The target is the transcription antitermination factor NusB from Erysipelothrix sp., or possibly one domain of it. The site is a surface of helices and adjoining loops that mixes hydrophobic and charged side chains, and the binder is a nanobody. All structures and effects of mutations here come from computational prediction, not experiment.

Target sequence: MIRQNERENAMIYLYQMLVKAEAKIEDILGDDGLLSDDFSGVIDNVLENIRNYRTLLDQQLIDWTFERLGFIEQAILLLALAEQKVLDTPKSVIIDEAIILSKKFSDEDSYKLVNATLDKVIQ

Starting nanobody: QVQLQESGGGLVQAGGSLRLSCAASGISIINNQLAWYRQTPGKQRERIAIITLVDTIEYVDSVKGRFTISRDDAKNTMYLQMNSLIPEDTAVYYCNLAKFTSRGVTEFWGRGTQVTVSS

Structure prediction before any mutation:
Amino acid sequence: MIRQNERENAMIYLYQMLVKAEAKIEDILGDDGLLSDDFSGVIDNVLENIRNYRTLLDQQLIDWTFERLGFIEQAILLLALAEQKVLDTPKSVIIDEAIILSKKFSDEDSYKLVNATLDKVIQ
Amino acid sequence: QVQLQESGGGLVQAGGSLRLSCAASGISIINNQLAWYRQTPGKQRERIAIITLVDTIEYVDSVKGRFTISRDDAKNTMYLQMNSLIPEDTAVYYCNLAKFTSRGVTEFWGRGTQVTVSS
Repeated sequence: MIRQNERENAMIYLYQMLVKAEAKIEDILGDDGLLSDDFSGVIDNVLENIRNYRTLLDQQLIDWTFERLGFIEQAILLLALAEQKVLDTPKSVIIDEAIILSKKFSDEDSYKLVNATLDKVIQ
Repeated sequence: QVQLQESGGGLVQAGGSLRLSCAASGISIINNQLAWYRQTPGKQRERIAIITLVDTIEYVDSVKGRFTISRDDAKNTMYLQMNSLIPEDTAVYYCNLAKFTSRGVTEFWGRGTQVTVSS
């Protein structure tokens, strides 16, 4: 519950870093306190391992490549992988929360891809 | 101490090719955003090629199809292959590395290398 808002803020923060057309560096920096300590650690884990996580995700995507996903889907998938490793959040919670984020911020049907992909890559 | 050092610039005739290199020291290019910029006198610095955090490659229209950005992680070096050069490509070329963390973004810049394309 409380952690749901923390995940949402972390996903938005990561999304801003992934946007190829970001106009200004200062637009990426959020307000102080937007990220909890736990999710600052999750974000740092994504950024330290982003090529490895992309490779893992590419292996499991069917008919798609990671780079063809929208940036919201990219952020959701990367955050989910890192949360499992950093916080030991259970797989079912990670997937359920990723589906919630997908339904709120992405296209109506994107959650199906998110669910299928995470079911395969998360142990 | 982080340093980015461009090389490979110079004078070339129109239609020719150059390959720019950017060697990084004090920081790894892995998991960082990599880009090439150029600047002509009196104009703002323009980003012309980028490898994003997720390895997506983008170019501005004026160089698309002629320029290729690449990287060699083992040599900690990024490159810009420039083919079919035209006088409008004359500029100082800069490499750029952006390191992202949960606390923000730090950019590193090279000193620049001159490319001059004669007609």

Numbering runs sequentially along each chain, without an antibody scheme. Each step mutates the best design so far and is compared with it.

## Step 1: L53F, F100R, S102N

In the nanobody's CDR2, L53 grazes the target. In CDR3, F100 rests on target M17, I28 and L47, while S102 hydrogen-bonds to target Y13 and D44. The predicted consequence for complex formation is a large loss, with no reliable pose. Putting arginine against hydrophobic residues is a plausible cause, though no mutation is isolated.

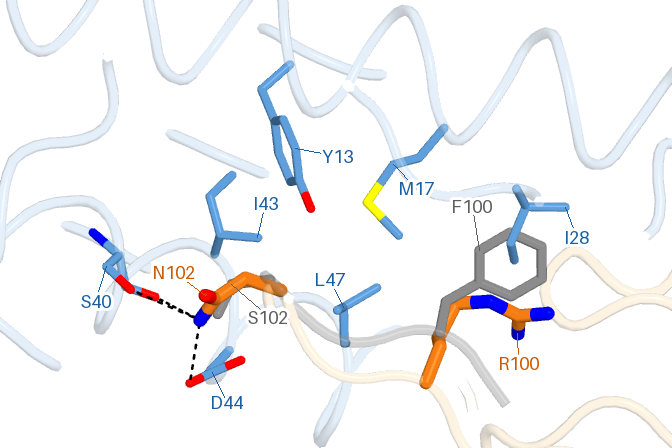
S102N and F100R near target Y13, M17, I28 and D44, with old side chains gray, new ones orange and target residues blue. Only one of the repeated predictions is pictured each time, with dashes for its possible hydrogen bonds; only those that persist from model to model count as bonds in the text.

## Step 2: T101G

T101, in CDR3, only brushes target Y13, M17, D44 and L47. As far as predicted binding goes, T101G is neutral, and we keep threonine. Glycine has the same neighbors, suggesting that the threonine side chain adds little.

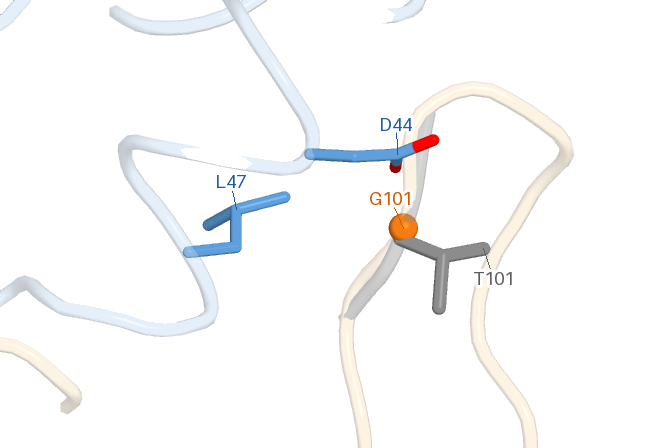
T101G beside target D44 and L47.

## Step 3: S102R

Besides its hydrogen bonds, S102 packs against target S40 and I43. When modelled, S102R hurts binding and is dropped. Arginine forms salt bridges with target D32 and D44, but the backbone hydrogen bond to D44 disappears. The new charge pairs may not repay that loss and the cost of ordering a flexible chain.

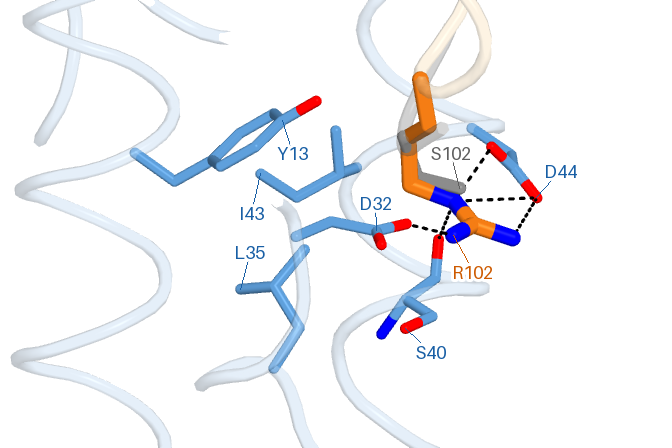
S102R among target Y13, D32, S40 and D44.

## Step 4: R103S, E107I

In CDR3, R103 skims target Y13 and L29, and E107 leans on target I25. The pair makes no real difference to predicted complex formation and is not kept. Both replacements make only glancing contact, so these positions seem peripheral in this pose.

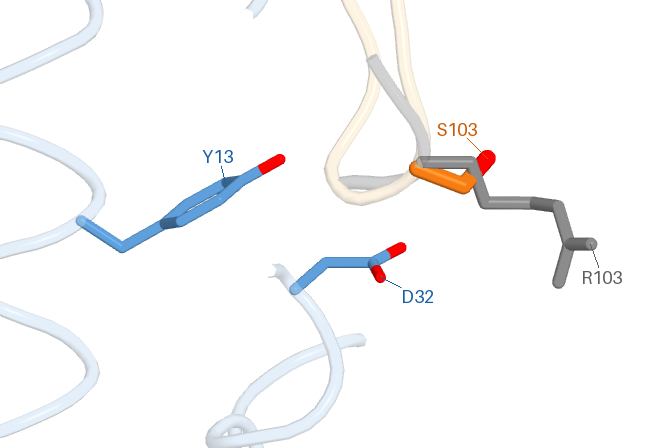
R103S near target Y13 and D32.

## Step 5: N31W, T52D, E107H

N31, in CDR1, hydrogen-bonds to the backbone of target E48, I50 and R51. T52, in CDR2, has no stable partner, and E107 touches target I25. For predicted binding, the trio is severely detrimental, leaving no dependable pose. Tryptophan probably cannot reproduce asparagine's compact bonding, although the other mutations may share the blame.

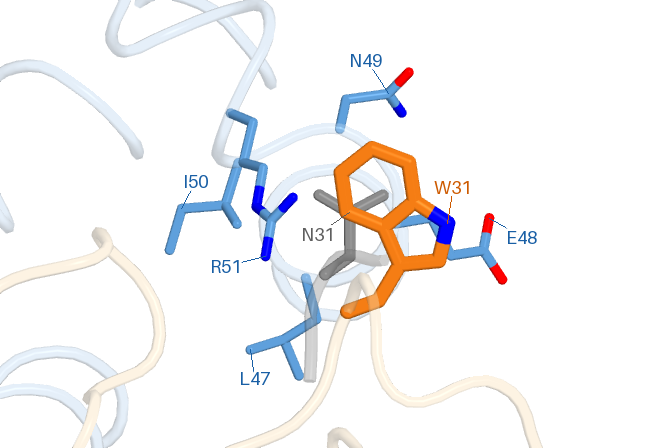
N31W beside target E48, I50 and R51.

## Step 6: Q33L, E58P

Neither Q33 in CDR1 nor E58 in CDR2 holds a lasting contact with the target. Together the mutations badly hurt modelled binding, and no credible pose emerges. Contacts do not explain this; proline might distort the nanobody's backbone.

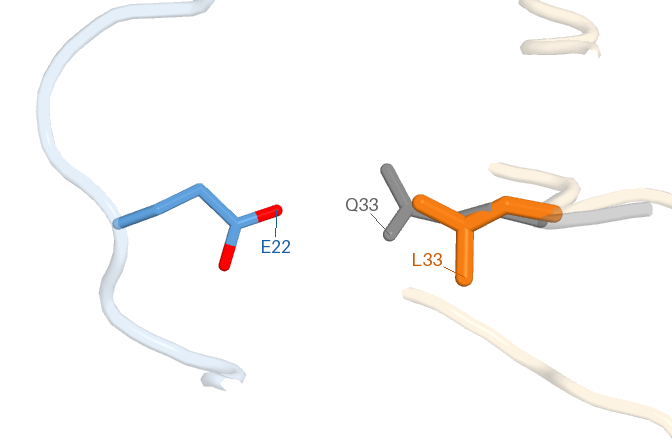
Q33L near target E22, with the variant laid onto the earlier design's pose.

## Step 7: R103F, G104Q

These CDR3 neighbors lightly touch target Y13 and L29, and G104 also grazes M17. Predicted complex formation is essentially unchanged, so neither is retained. Both new residues merely skim the target, which probably explains why their added bulk earns nothing.

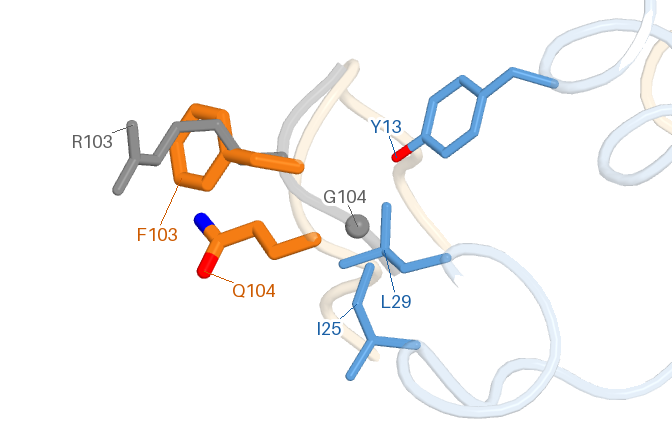
R103F and G104Q near target Y13, I25 and L29.

## Step 8: T56A, S102D, G104L

T56, in CDR2, has no steady partner, G104 lies at the rim, and S102 bonds to target Y13 and D44. The combination is expected to be highly detrimental to binding and yields no trustworthy pose. Repulsion between the new aspartate and target D44 is a reasonable but unisolated suspect.

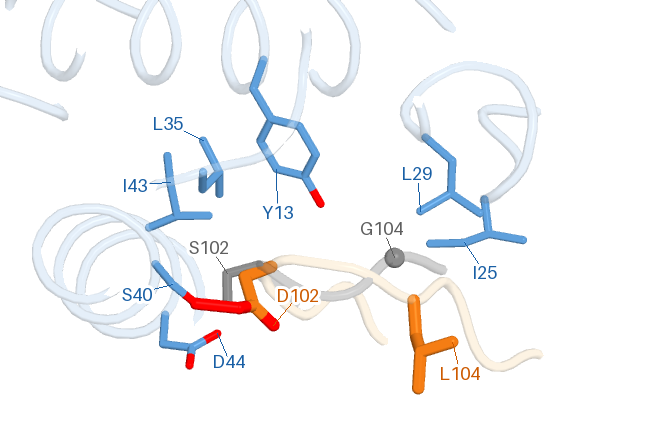
S102D and G104L near target Y13, L29 and D44.

## Step 9: D55L

D55, in CDR2, forms salt bridges with target R51 and R54. In the model, D55L neither helps nor hurts binding, and aspartate stays. Leucine lies against both arginines, so nonpolar packing may compensate for the lost charge pairs.

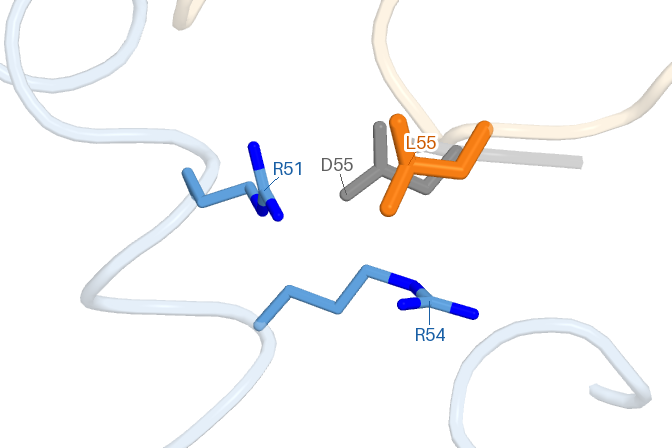
D55L beside target R51 and R54.

## Step 10: E58H

The nanobody's E58 has no regular contact with the target. E58H brings no appreciable change in predicted complex formation and is set aside. Histidine packs against and hydrogen-bonds to target E22, but such a bond may be worth little when water competes for it.

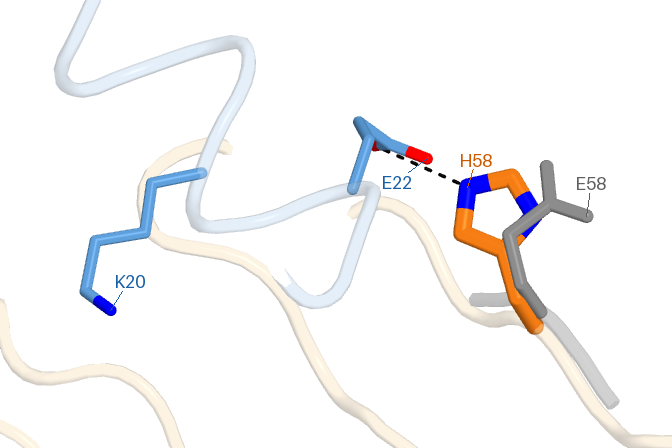
E58H near target K20 and E22.

## Step 11: S102M

S102 bonds to target D44 through both side chain and backbone. For predicted binding, S102M is detrimental, and serine stays. Methionine adds packing on target Y13 and L35, yet of the hydrogen bonds only the backbone link to D44 survives. Flexible hydrophobic bulk apparently cannot replace the others.

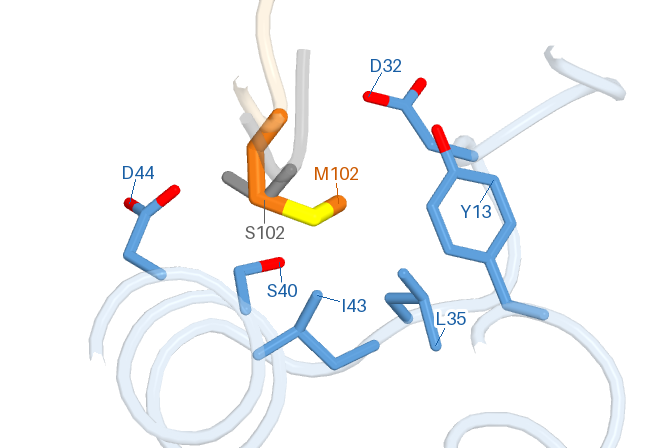
S102M among target Y13, L35, I43 and D44.

## Step 12: L53F, E58D

L53 only grazes target M17, L18, L47 and I50, and E58 remains unpartnered. The pair helps modelled binding and gives the new best design so far. The pose shifts: F53 packs against target M17, A21, I28, L47 and I50, while D58 meets target K24. The nanobody's F100 trades target M17 and L47 for L29. The ring plausibly fills a hydrophobic patch that leucine underfills, but the credit cannot be divided.

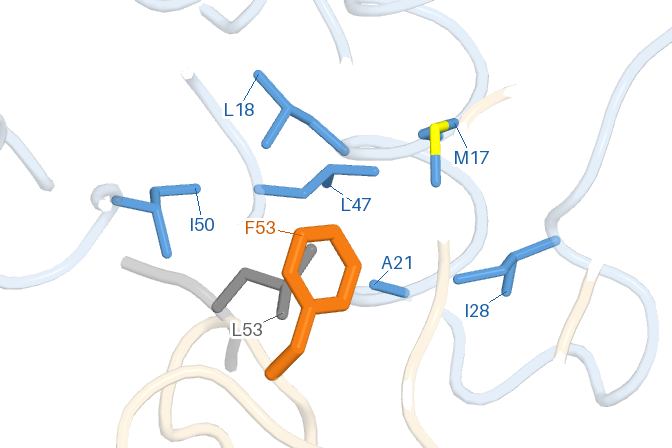
L53F among target M17, A21, I28, L47 and I50.

## Step 13: F100V

F100 now lies on target I28 and L29. The predicted result of F100V is a loss in complex formation, so phenylalanine stays. Valine touches target I25 and I28, while the nanobody's F53 loses target M17 and I28. The larger ring may help seat its aromatic partner.

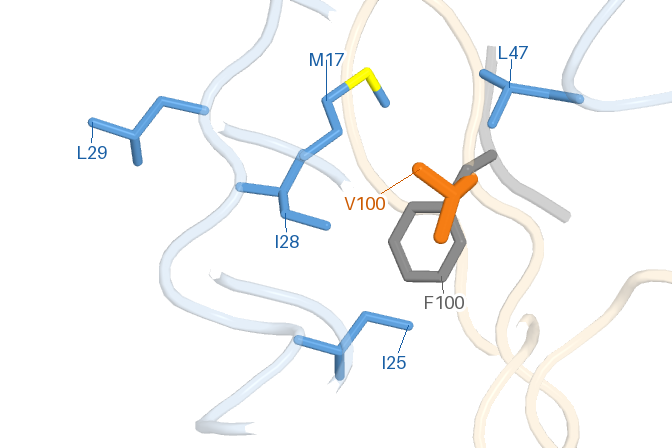
F100V near target I25, I28 and L29.

## Step 14: D55E

In the current pose, D55 pairs with target R54. As far as computed binding goes, D55E is beneficial and is carried forward. Glutamate pairs with target R51 instead, although the nanobody's V54 loses its backbone hydrogen bond to R54. The extra methylene may allow a better-placed salt bridge.

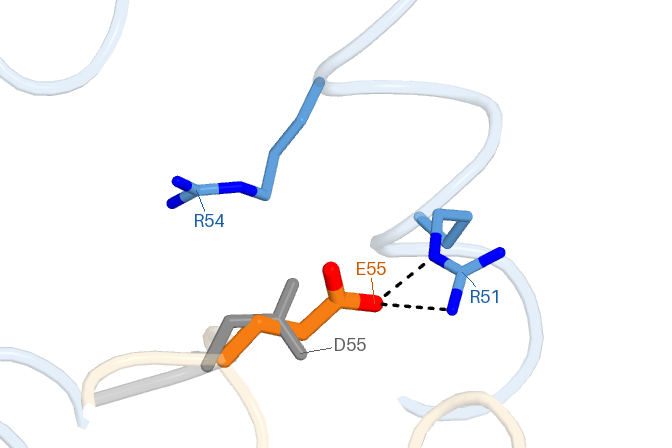
D55E beside target R51 and R54.

## Step 15: V54P, S102D, R103Y

V54 brushes the target, S102 hydrogen-bonds to target Y13, S40 and D44, and R103 now pairs with target D37. These mutations greatly hurt predicted binding, and no convincing pose remains. Aspartate at 102 may again be repelled, but the proline and the removed salt bridge are also candidates.

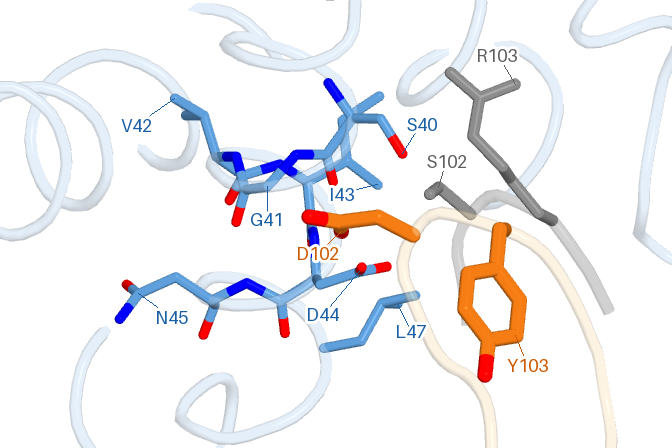
S102D and R103Y near target S40, I43 and D44, with the variant laid onto the earlier design's pose.

## Step 16: T101W, S102Y, G104R

T101 skims target D44 and L47, S102 holds its hydrogen-bond network, and G104 grazes target L29. The predicted consequence is a gain in complex formation, and all three are carried forward. W101 packs on target D44 and E48. Y102 packs on target Y13, L35, S40 and I43, keeps the backbone bond to D44, and hydrogen-bonds to the backbone of G33 and L35. R104 stays marginal. Unlike arginine or methionine, tyrosine offers a rigid ring with a polar tip, which may suit this spot, though it is never tested alone.

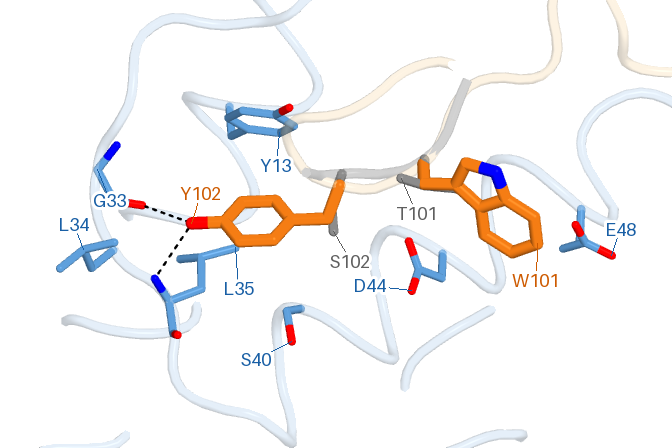
S102Y and T101W near target Y13, G33, L35, D44 and E48.

## Step 17: F100Q, Y102L

F100 covers target M17, I28 and L29, while Y102 reaches the target loop at G33 and L35. The pair is strongly detrimental to predicted binding and is discarded. The pose moves, Q100 lands on target A23 and L47, and L102 makes no bonds to that loop. Losing both rings probably loosens the core of the interface.

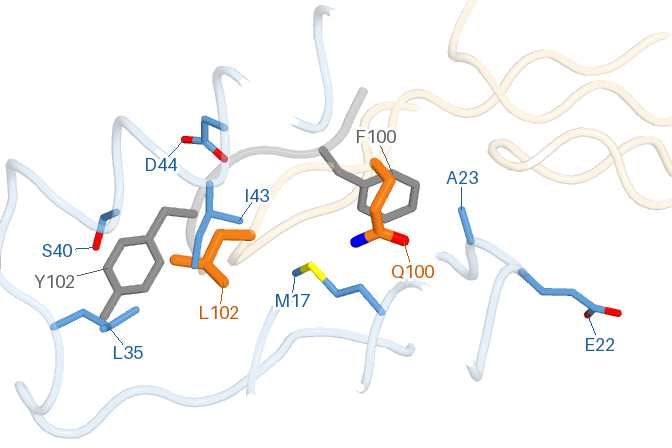
Y102L and F100Q near target M17, A23, L35 and I43.

## Step 18: N31Q, E55F, D58G

N31 bonds to the backbone of target E48, I50 and R51, E55 pairs with target R51, and D58 touches target K24. The mutations hurt modelled binding and are not kept. Q31 misses the bond to E48, F55 packs on the target arginines without a salt bridge, and G58 loses contact. Any of these losses could contribute.

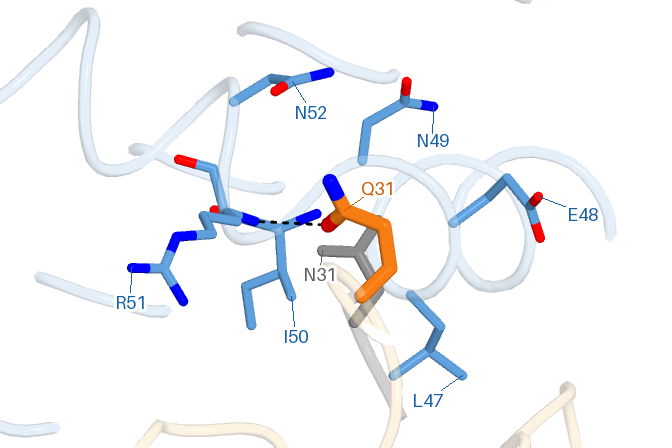
N31Q beside target E48, I50 and R51.

## What the target wants

The best design overall comes from step 16 and carries L53F, D55E, E58D, T101W, S102Y and G104R. Its interface is modelled with confidence, and it is predicted to bind far better than the start.

Final nanobody: QVQLQESGGGLVQAGGSLRLSCAASGISIINNQLAWYRQTPGKQRERIAIITFVETIDYVDSVKGRFTISRDDAKNTMYLQMNSLIPEDTAVYYCNLAKFWYRRVTEFWGRGTQVTVSS

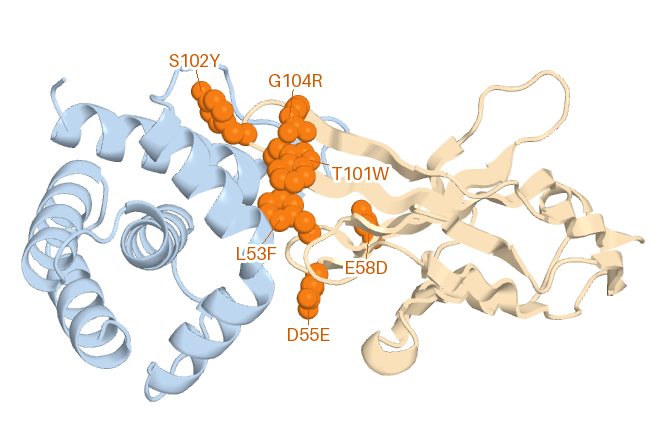
The final complex, with the target pale blue, the nanobody pale orange and the side chains that differ from the start as orange spheres.

The predictions favor aromatic rings at nanobody positions 53 and 100, covering the target's hydrophobic patch around M17, I28 and L47. At 102 they favor a side chain that both packs and hydrogen-bonds, either compact serine or, in the best combination, tyrosine alongside tryptophan at 101. Asparagine at 31 suits the target backbone around I50, and glutamate at 55 joins framework D73 in pairing with target R51. Positions 103, 104 and 107 appear more tolerant.

The predictions argue against shrinking F100 and against flexible arginine or methionine at 102. With less certainty, since these changes occur only in combinations, they also disfavor polar residues at 100, aspartate at 102 beside target D44, larger residues at 31 and proline in CDR2.